Scientist: How does a small helical protein hold a surface where aromatic rings, asparagine amides and lysine charges lie close together? The target is an Acinetobacter excinuclease, and the binder is a 66-residue minibinder.

Target sequence: MSIKNICIAFTLGLSGMASVQAADSMHQFNFKEAVDRAVADGVLDGSVKFYLAGTKSGGQILQKGLVTNKKTNGFGKSAENACDHVLRSALIQFQNTAKSRGANAVTNITSFYKSNETRSTTTYDCAKGTAVAGVTLKGDIAKL

Starting binder: NLSEEERERRRIRKISRALSRFFRENDDPDLSDEELLARAREYMARFLEENGPQFIPLLNDFERDD

The predicted pose of the binder on its target:
């Protein structure tokens, strides 16, 4: 068997995990702790606040139902590490969009993995497979 | 004169860095999950071609990761 055939089989194995295998392992991690770490590490600048659905009322909604869907490397990483990294990617996109609209918050945040909305007042959902970790969030761009 | 354990850790890091670069470079919200994963498969095939067969056992062992 040639090395190219072996490589193709491994590549198809990754596809098999995404296409025909059981869904990725789903994990719930504390949202506020992850946001606070991202601000402390300087990944987020603190100008935009993030609120899970049911934890903040009021404000002016400028853009409703914005979805961010991010993937990152999961290979050789724990779910906690990979999920924290990919959450930061999603929050950065939310922060940039909010700032471009002159907003200071993203509110009513829910997990929206594969278009399935999940509400939690404390956690976000993260999908972790062998090679890939992913977070999908849905939220409203708001001025508070 | 690196130990075999150290060589394996270096190989794991090399694969992990390559995948991290791939996802950073393909951070496009217009790509579907199917398209993104197809690109990842092609990228890893090229990685194995360029870096040699010693990486194949590590990819075989991913099915056992928790």
């Amino acid at each position: 068997m040639s090395i190219k055939n072996i490589c193709i089989a491994f590549t198809l194995g990754l596809s098999g995990m995404a296409s025909v295998q059981a869904a990725d392992s789903m994990h719930q991690f504390n949202f506020k702790e992850a946001v606070d770490r991202a601000v402390a590490d300087g990944v987020l600048d603190g100008s935009v606040k993030f609120y899970l659905a049911g934890t903040k009322s009021g404000g002016q909604i400028l853009q409703k139902g914005l979805v961010t869907n991010k993937k990152t490397n999961g290979f050789g990483k724990s779910a906690e590490n990979a999920c924290d990294h990919v959450l930061r990617s999603a929050l950065i996109q939310f922060q940039n969009t909010a700032k471009s609209r002159g907003a200071n918050a993203v509110t009513n945040i829910t997990s929206f993995y594969k278009s399935n909305e999940t509400r939690s007042t404390t956690t976000y959902d993260c999908a972790k497979g062998t090679a890939v970790a992913g977070v999908t969030l849905k939220g409203d761009i708001a001025k508070l | 004169n690196l130990s075999e354990e150290e060589r394996e850790r270096r190989r794991i890091r090399k694969i992990s860095r390559a995948l991290s670069r791939f996802f950073r470079e393909n951070d496009d919200p217009d790509l579907s999950d199917e398209e993104l994963l197809a690109r990842a498969r092609e990228y890893m095939a090229r990685f194995l071609e360029e870096n040699g067969p010693q990486f194949i056992p590590l990819l075989n062992d991913f099915e056992r990761d928790d």

Colleague: It needs both nonpolar and polar partners. Initially, binder helix 1 lies against target Asn73 and Phe75, while acidic residues further along meet target Lys70 and Lys71. All structures and binding effects here are computed, not measured. Each candidate is built on, and compared with, the best design so far: the template.

Scientist: Is Glu63Leu expected to increase affinity?

Colleague: Yes, an increase is expected, and this becomes the template. Neither side chain at this helix 3 position holds a lasting target contact, so the effect may be indirect. The binder shifts, bringing its Leu37 against target Val132 and taking its Leu59 off target Phe10.

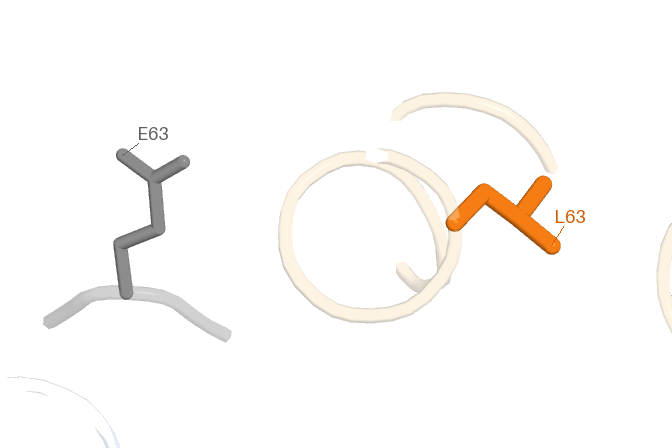
Glu63Leu, with the old binder overlaid on the new pose, the old side chain gray and the new orange; target residues, blue elsewhere, are too distant to appear. The close-ups each come from a single predicted structure, whose polar contacts are dashed; the description keeps to bonds found in a majority of the models.

Scientist: Should Asp27Tyr be avoided?

Colleague: Yes, predicted binding drops sharply. The binder's loop aspartate forms a salt bridge with target Lys70. Tyrosine only grazes target Asn69 and Lys70, and the binder moves. Losing the charge pair probably contributes.

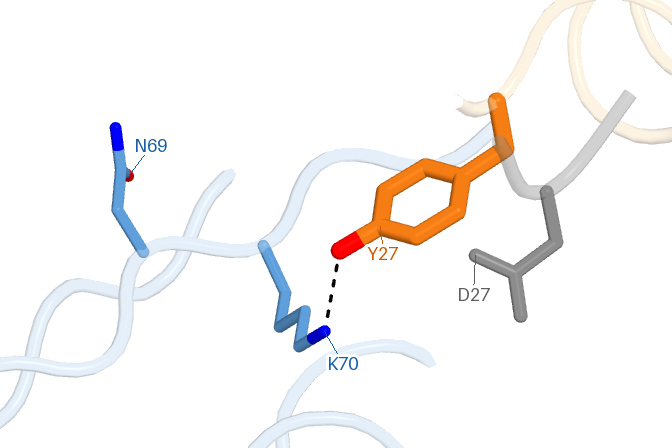
Asp27Tyr beside target Asn69 and Lys70.

Scientist: Would ordering Asp27Glu give me a better binder?

Colleague: No, a far worse one is predicted, with no reliable placement on the target. Glutamate keeps the charge but adds a methylene, which suggests that the bridge to target Lys70 also depends on aspartate's shorter reach.

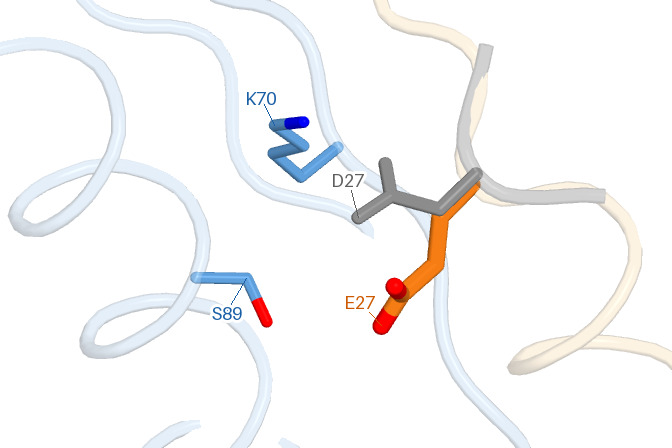
Asp27Glu overlaid on the template's pose, with target Lys70 and Ser89.

Scientist: Does Ile15Phe/Asp33Glu/Leu37Phe disrupt association?

Colleague: Yes, modelled association is severely disrupted. In the template, binder Ile15 touches target Phe75. On binder helix 2, Asp33 bonds with target Asn69 and Lys71, and Leu37 meets target Val132. All three side chains grow, so crowding is plausible, but the new arrangement is too uncertain to assign blame.

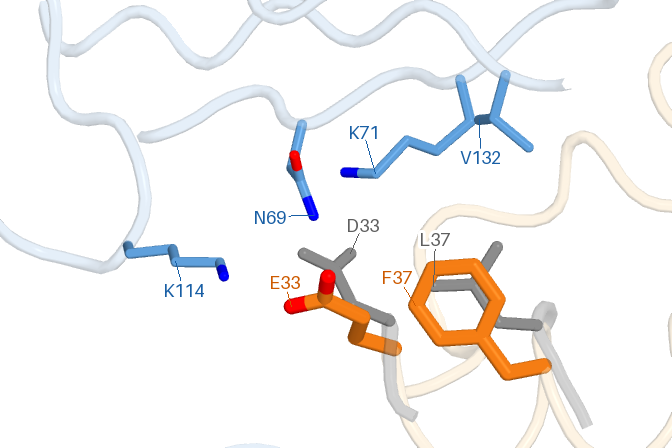
Asp33Glu and Leu37Phe overlaid on the template's pose, with target Asn69, Lys71, Lys114 and Val132.

Scientist: Does Ile15Phe alone weaken or strengthen the grip?

Colleague: It greatly weakens the predicted grip, again leaving no dependable placement. A ring may not fit where isoleucine meets target Phe75. This mutation is damaging enough by itself, though that does not clear the other two.

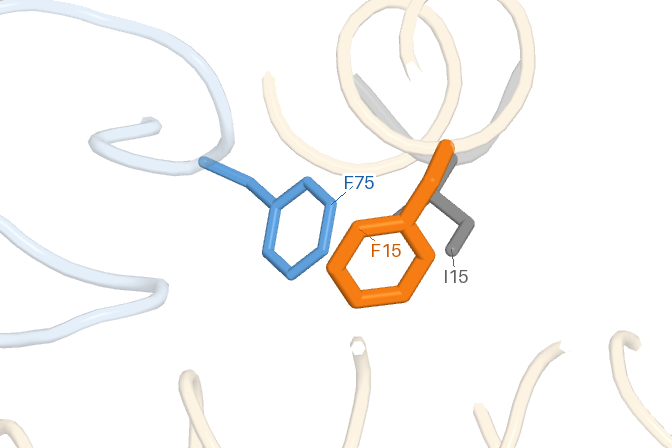
Ile15Phe overlaid on the template's pose, with target Phe75.

Scientist: How does Leu19Ala/Leu48Tyr/Asp61Ala affect recognition of the target?

Colleague: Predicted recognition improves, and all three mutations join the template. On helix 1, Ala19 keeps leucine's contacts with target Asn73 and Phe75 but loses target Ala131. Binder positions 48 and 61 previously had no stable partners; now Tyr48 on helix 2 meets target Ile8, and Ala61 on helix 3 brushes target Thr130 and Ala131.

The binder resettles, bringing its Ser16, Leu58 and Phe62 against target Phe75, while its Leu36 and Leu37 leave target Lys71 and Val132. The smaller residue 19 may let its neighbours close around the ring, but this candidate cannot apportion credit.

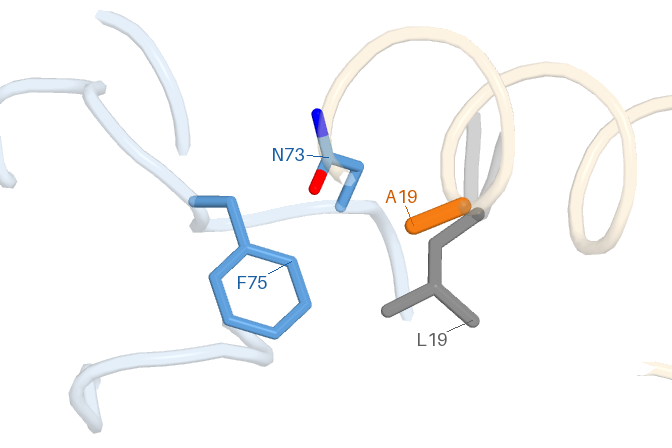
Leu19Ala with target Asn73 and Phe75, the old binder overlaid on the new pose.

Scientist: Is Asn60Leu expected to raise affinity?

Colleague: No, a large decrease is expected. The helix 3 asparagine has no consistent target partner, whereas leucine rests against target Phe10 and Leu14. That looks chemically reasonable, so the contacts do not explain the loss.

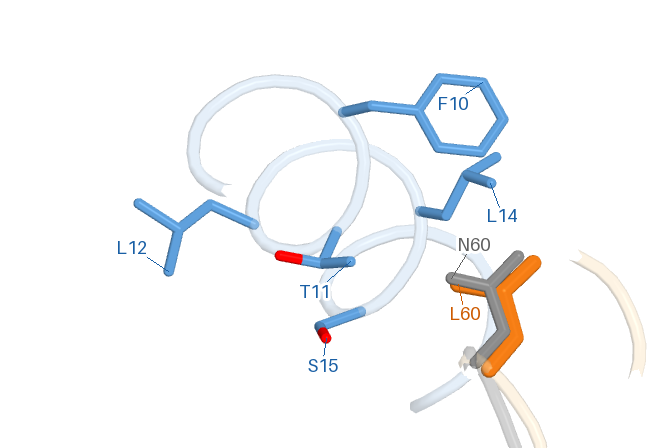
Asn60Leu near target Phe10, Thr11, Leu12, Leu14 and Ser15.

Scientist: Should I avoid Asn60Ser/Phe62His/Leu63Phe?

Colleague: Yes, computed binding falls steeply, and no trustworthy arrangement emerges. Of these helix 3 residues, only Phe62 consistently touches the target in the template, at target Phe75, Ala131 and Val132. A more polar histidine may suit that patch poorly, although its effect is not isolated.

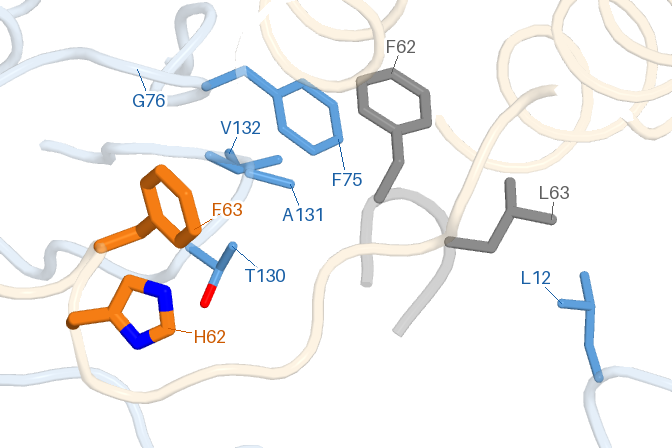
Phe62His and Leu63Phe overlaid on the template's pose, with target residues including Phe75, Ala131 and Val132.

Scientist: Would Asp66Phe give me a better binder than I have now?

Colleague: Yes, a much better one is predicted, and it becomes the template. The binder's terminal aspartate makes a salt bridge and a backbone hydrogen bond with target Lys71; phenylalanine lies against that lysine instead. Lysine's long hydrocarbon stem can support a ring, and covering it may be worth more than a charge pair that competes with water.

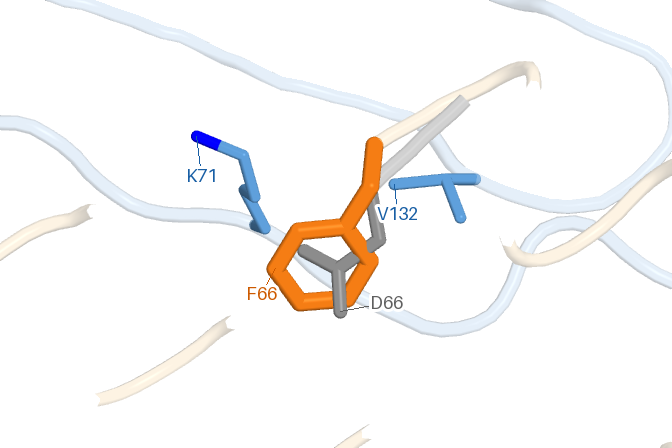
Asp66Phe with target Lys71 and Val132.

Scientist: Does Ala19Phe disrupt association?

Colleague: Yes, association is predicted to suffer. The ring keeps target Asn73 and Phe75 and adds target Ala131, while binder Leu36 and Phe66 gain target Lys71 and Val132, respectively. However, binder Ser16 and Phe62 lose their packing against target Phe75, and the serine loses its hydrogen bond to that residue's backbone. Bulk here seems to displace more useful contacts.

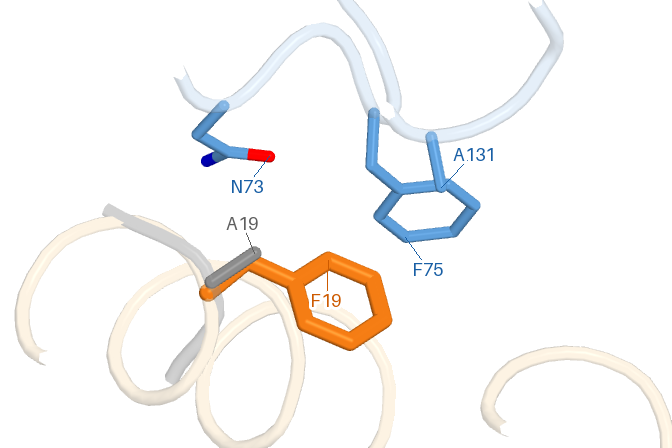
Ala19Phe with target Asn73, Phe75 and Ala131.

Scientist: Does Ile15Val/Ser16Ala/Ser20Thr loosen or tighten the grip?

Colleague: It loosens the modelled grip considerably. Binder Val15 still touches target Phe75, but Ala16 loses serine's hydrogen bonds to target Asn73 and Phe75, and binder Thr20 merely skims the asparagine that Ser20 bonded. The binder shifts, its Ala19 leaving target Phe75 and its Asp33 gaining a salt bridge to target Lys71. The missing hydroxyl at position 16 is a plausible but unproven cause.

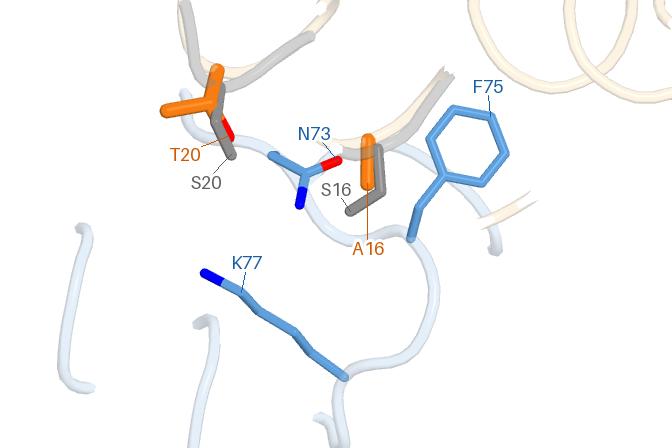
Ser16Ala and Ser20Thr with target Asn73, Phe75 and Lys77.

Scientist: What does Asn60Glu do to recognition?

Colleague: Predicted recognition looks essentially the same, so the template stays. Glutamate rests on target Phe10, which asparagine only brushes. As with leucine, more contact there brings no evident benefit.

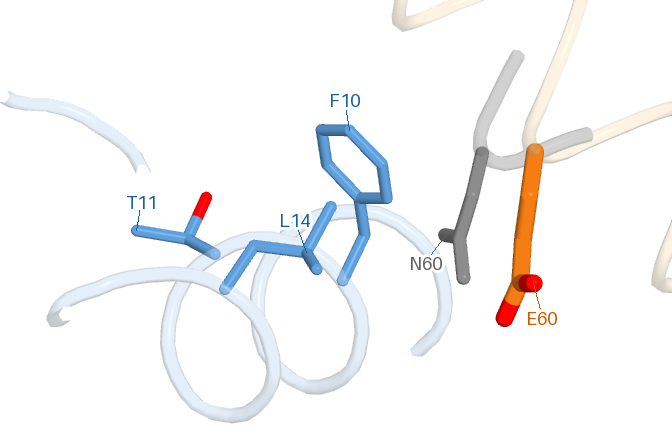
Asn60Glu with target Phe10, Thr11 and Leu14.

Scientist: Is Leu58His expected to increase affinity?

Colleague: No, little change is expected, and leucine stays. Both side chains reach target Phe75 from helix 3, suggesting that this position tolerates some polarity while the contact persists.

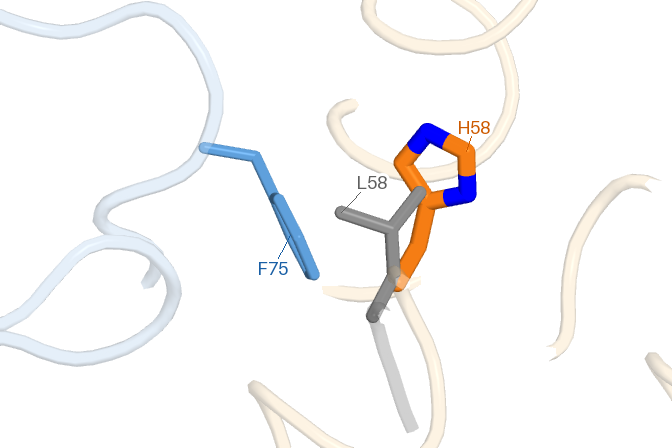
Leu58His beside target Phe75.

Scientist: Should Ser20Met be avoided?

Colleague: Yes, predicted binding drops. Methionine touches target Asn73 without serine's hydrogen bond, and binder Ser16 loses its backbone hydrogen bond to the same residue. The amide apparently prefers a small polar partner.

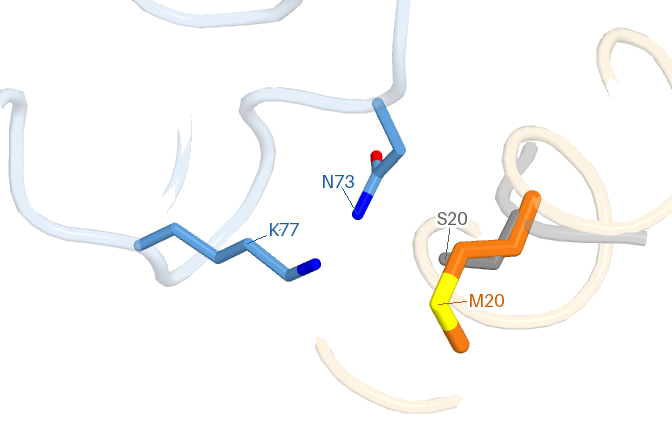
Ser20Met with target Asn73 and Lys77.

Scientist: Would ordering Ala19Leu get me a better binder?

Colleague: No, a worse one is predicted. Restored leucine still touches target Asn73 and Phe75, but binder Phe62 comes away from that ring. Both larger residues at position 19 cost this contact, supporting the idea that alanine leaves useful room.

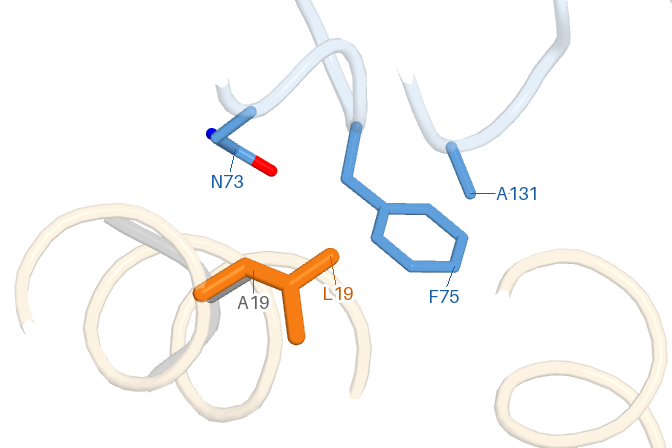
Ala19Leu with target Asn73, Phe75 and Ala131.

Scientist: Does Arg41Glu/Ile56Ala/Asn60Glu disrupt association?

Colleague: No, computed association is about the same, and the template stands. Binder position 41, on helix 2, has no lasting target contact with either charge. On helix 3, Ala56 gives up target Phe10 while Glu60 settles against it. Those changes may offset each other, or neither may matter much.

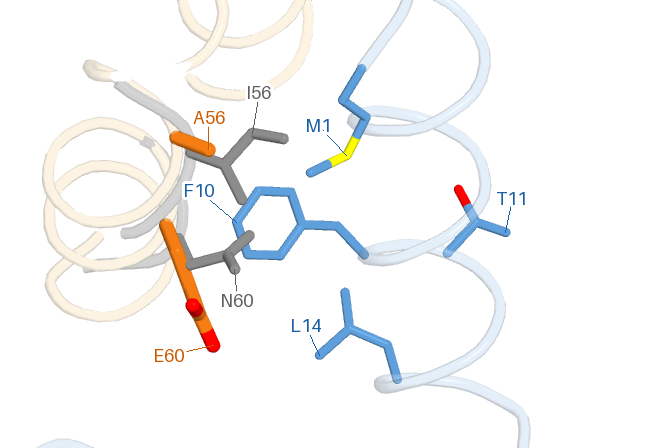
Asn60Glu and Ile56Ala with target Met1, Phe10, Thr11 and Leu14.

Scientist: Does Ser20Thr alone weaken or strengthen the grip?

Colleague: Neither; the predicted grip is essentially unchanged, and serine stays. Threonine also has a hydroxyl and preserves the hydrogen bond to target Asn73. The earlier loss with Ile15Val/Ser16Ala/Ser20Thr therefore probably reflects the other mutations or their combination with this one.

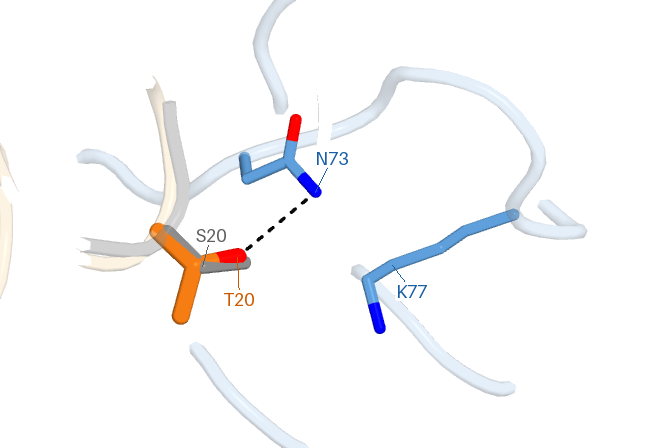
Ser20Thr with target Asn73 and Lys77.

Scientist: Which candidate ranks highest overall?

Colleague: The one carrying Leu19Ala/Leu48Tyr/Asp61Ala/Glu63Leu/Asp66Phe. It is predicted to bind far better than the start, with a confidently modelled interface.

Its sequence: NLSEEERERRRIRKISRAASRFFRENDDPDLSDEELLARAREYMARFYEENGPQFIPLLNAFLRDF

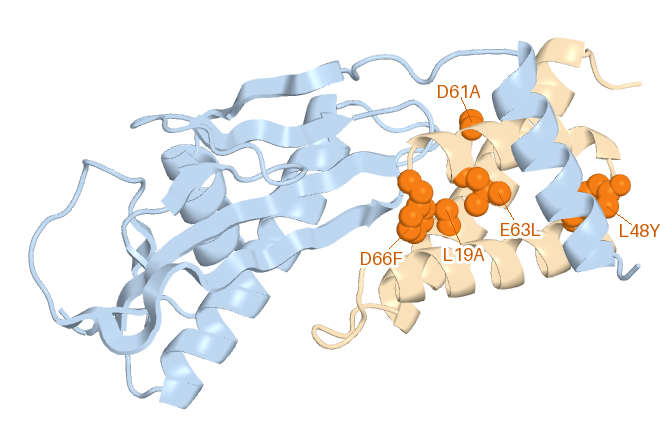
The final complex, with the target pale blue, the binder pale orange and side chains that differ from the start as orange spheres.

Scientist: What does this target want from a binder?

Colleague: The predictions favor surrounding target Phe75 with binder Ile12, Ile15, Leu58 and Phe62, with a small alanine at 19; histidine is tolerated at 58. They favor small hydroxyl side chains facing target Asn73: serine at 16, and serine or threonine at 20. Binder Phe23, never varied, covers target Lys71 through Asn73 and Val132, while binder Asp65, also unvaried, bonds to the target backbone from Thr130 to Val132.

The neighbouring lysines appear to want different partners: binder Asp27 for a salt bridge with target Lys70, and binder Phe66 to lie against target Lys71. The predictions argue against a ring at binder position 15, bulk at 19, methionine at 20, glutamate or tyrosine at 27, and leucine at 60. They favor preserving the fit around target Asn73 and Phe75 over adding contact near target Phe10.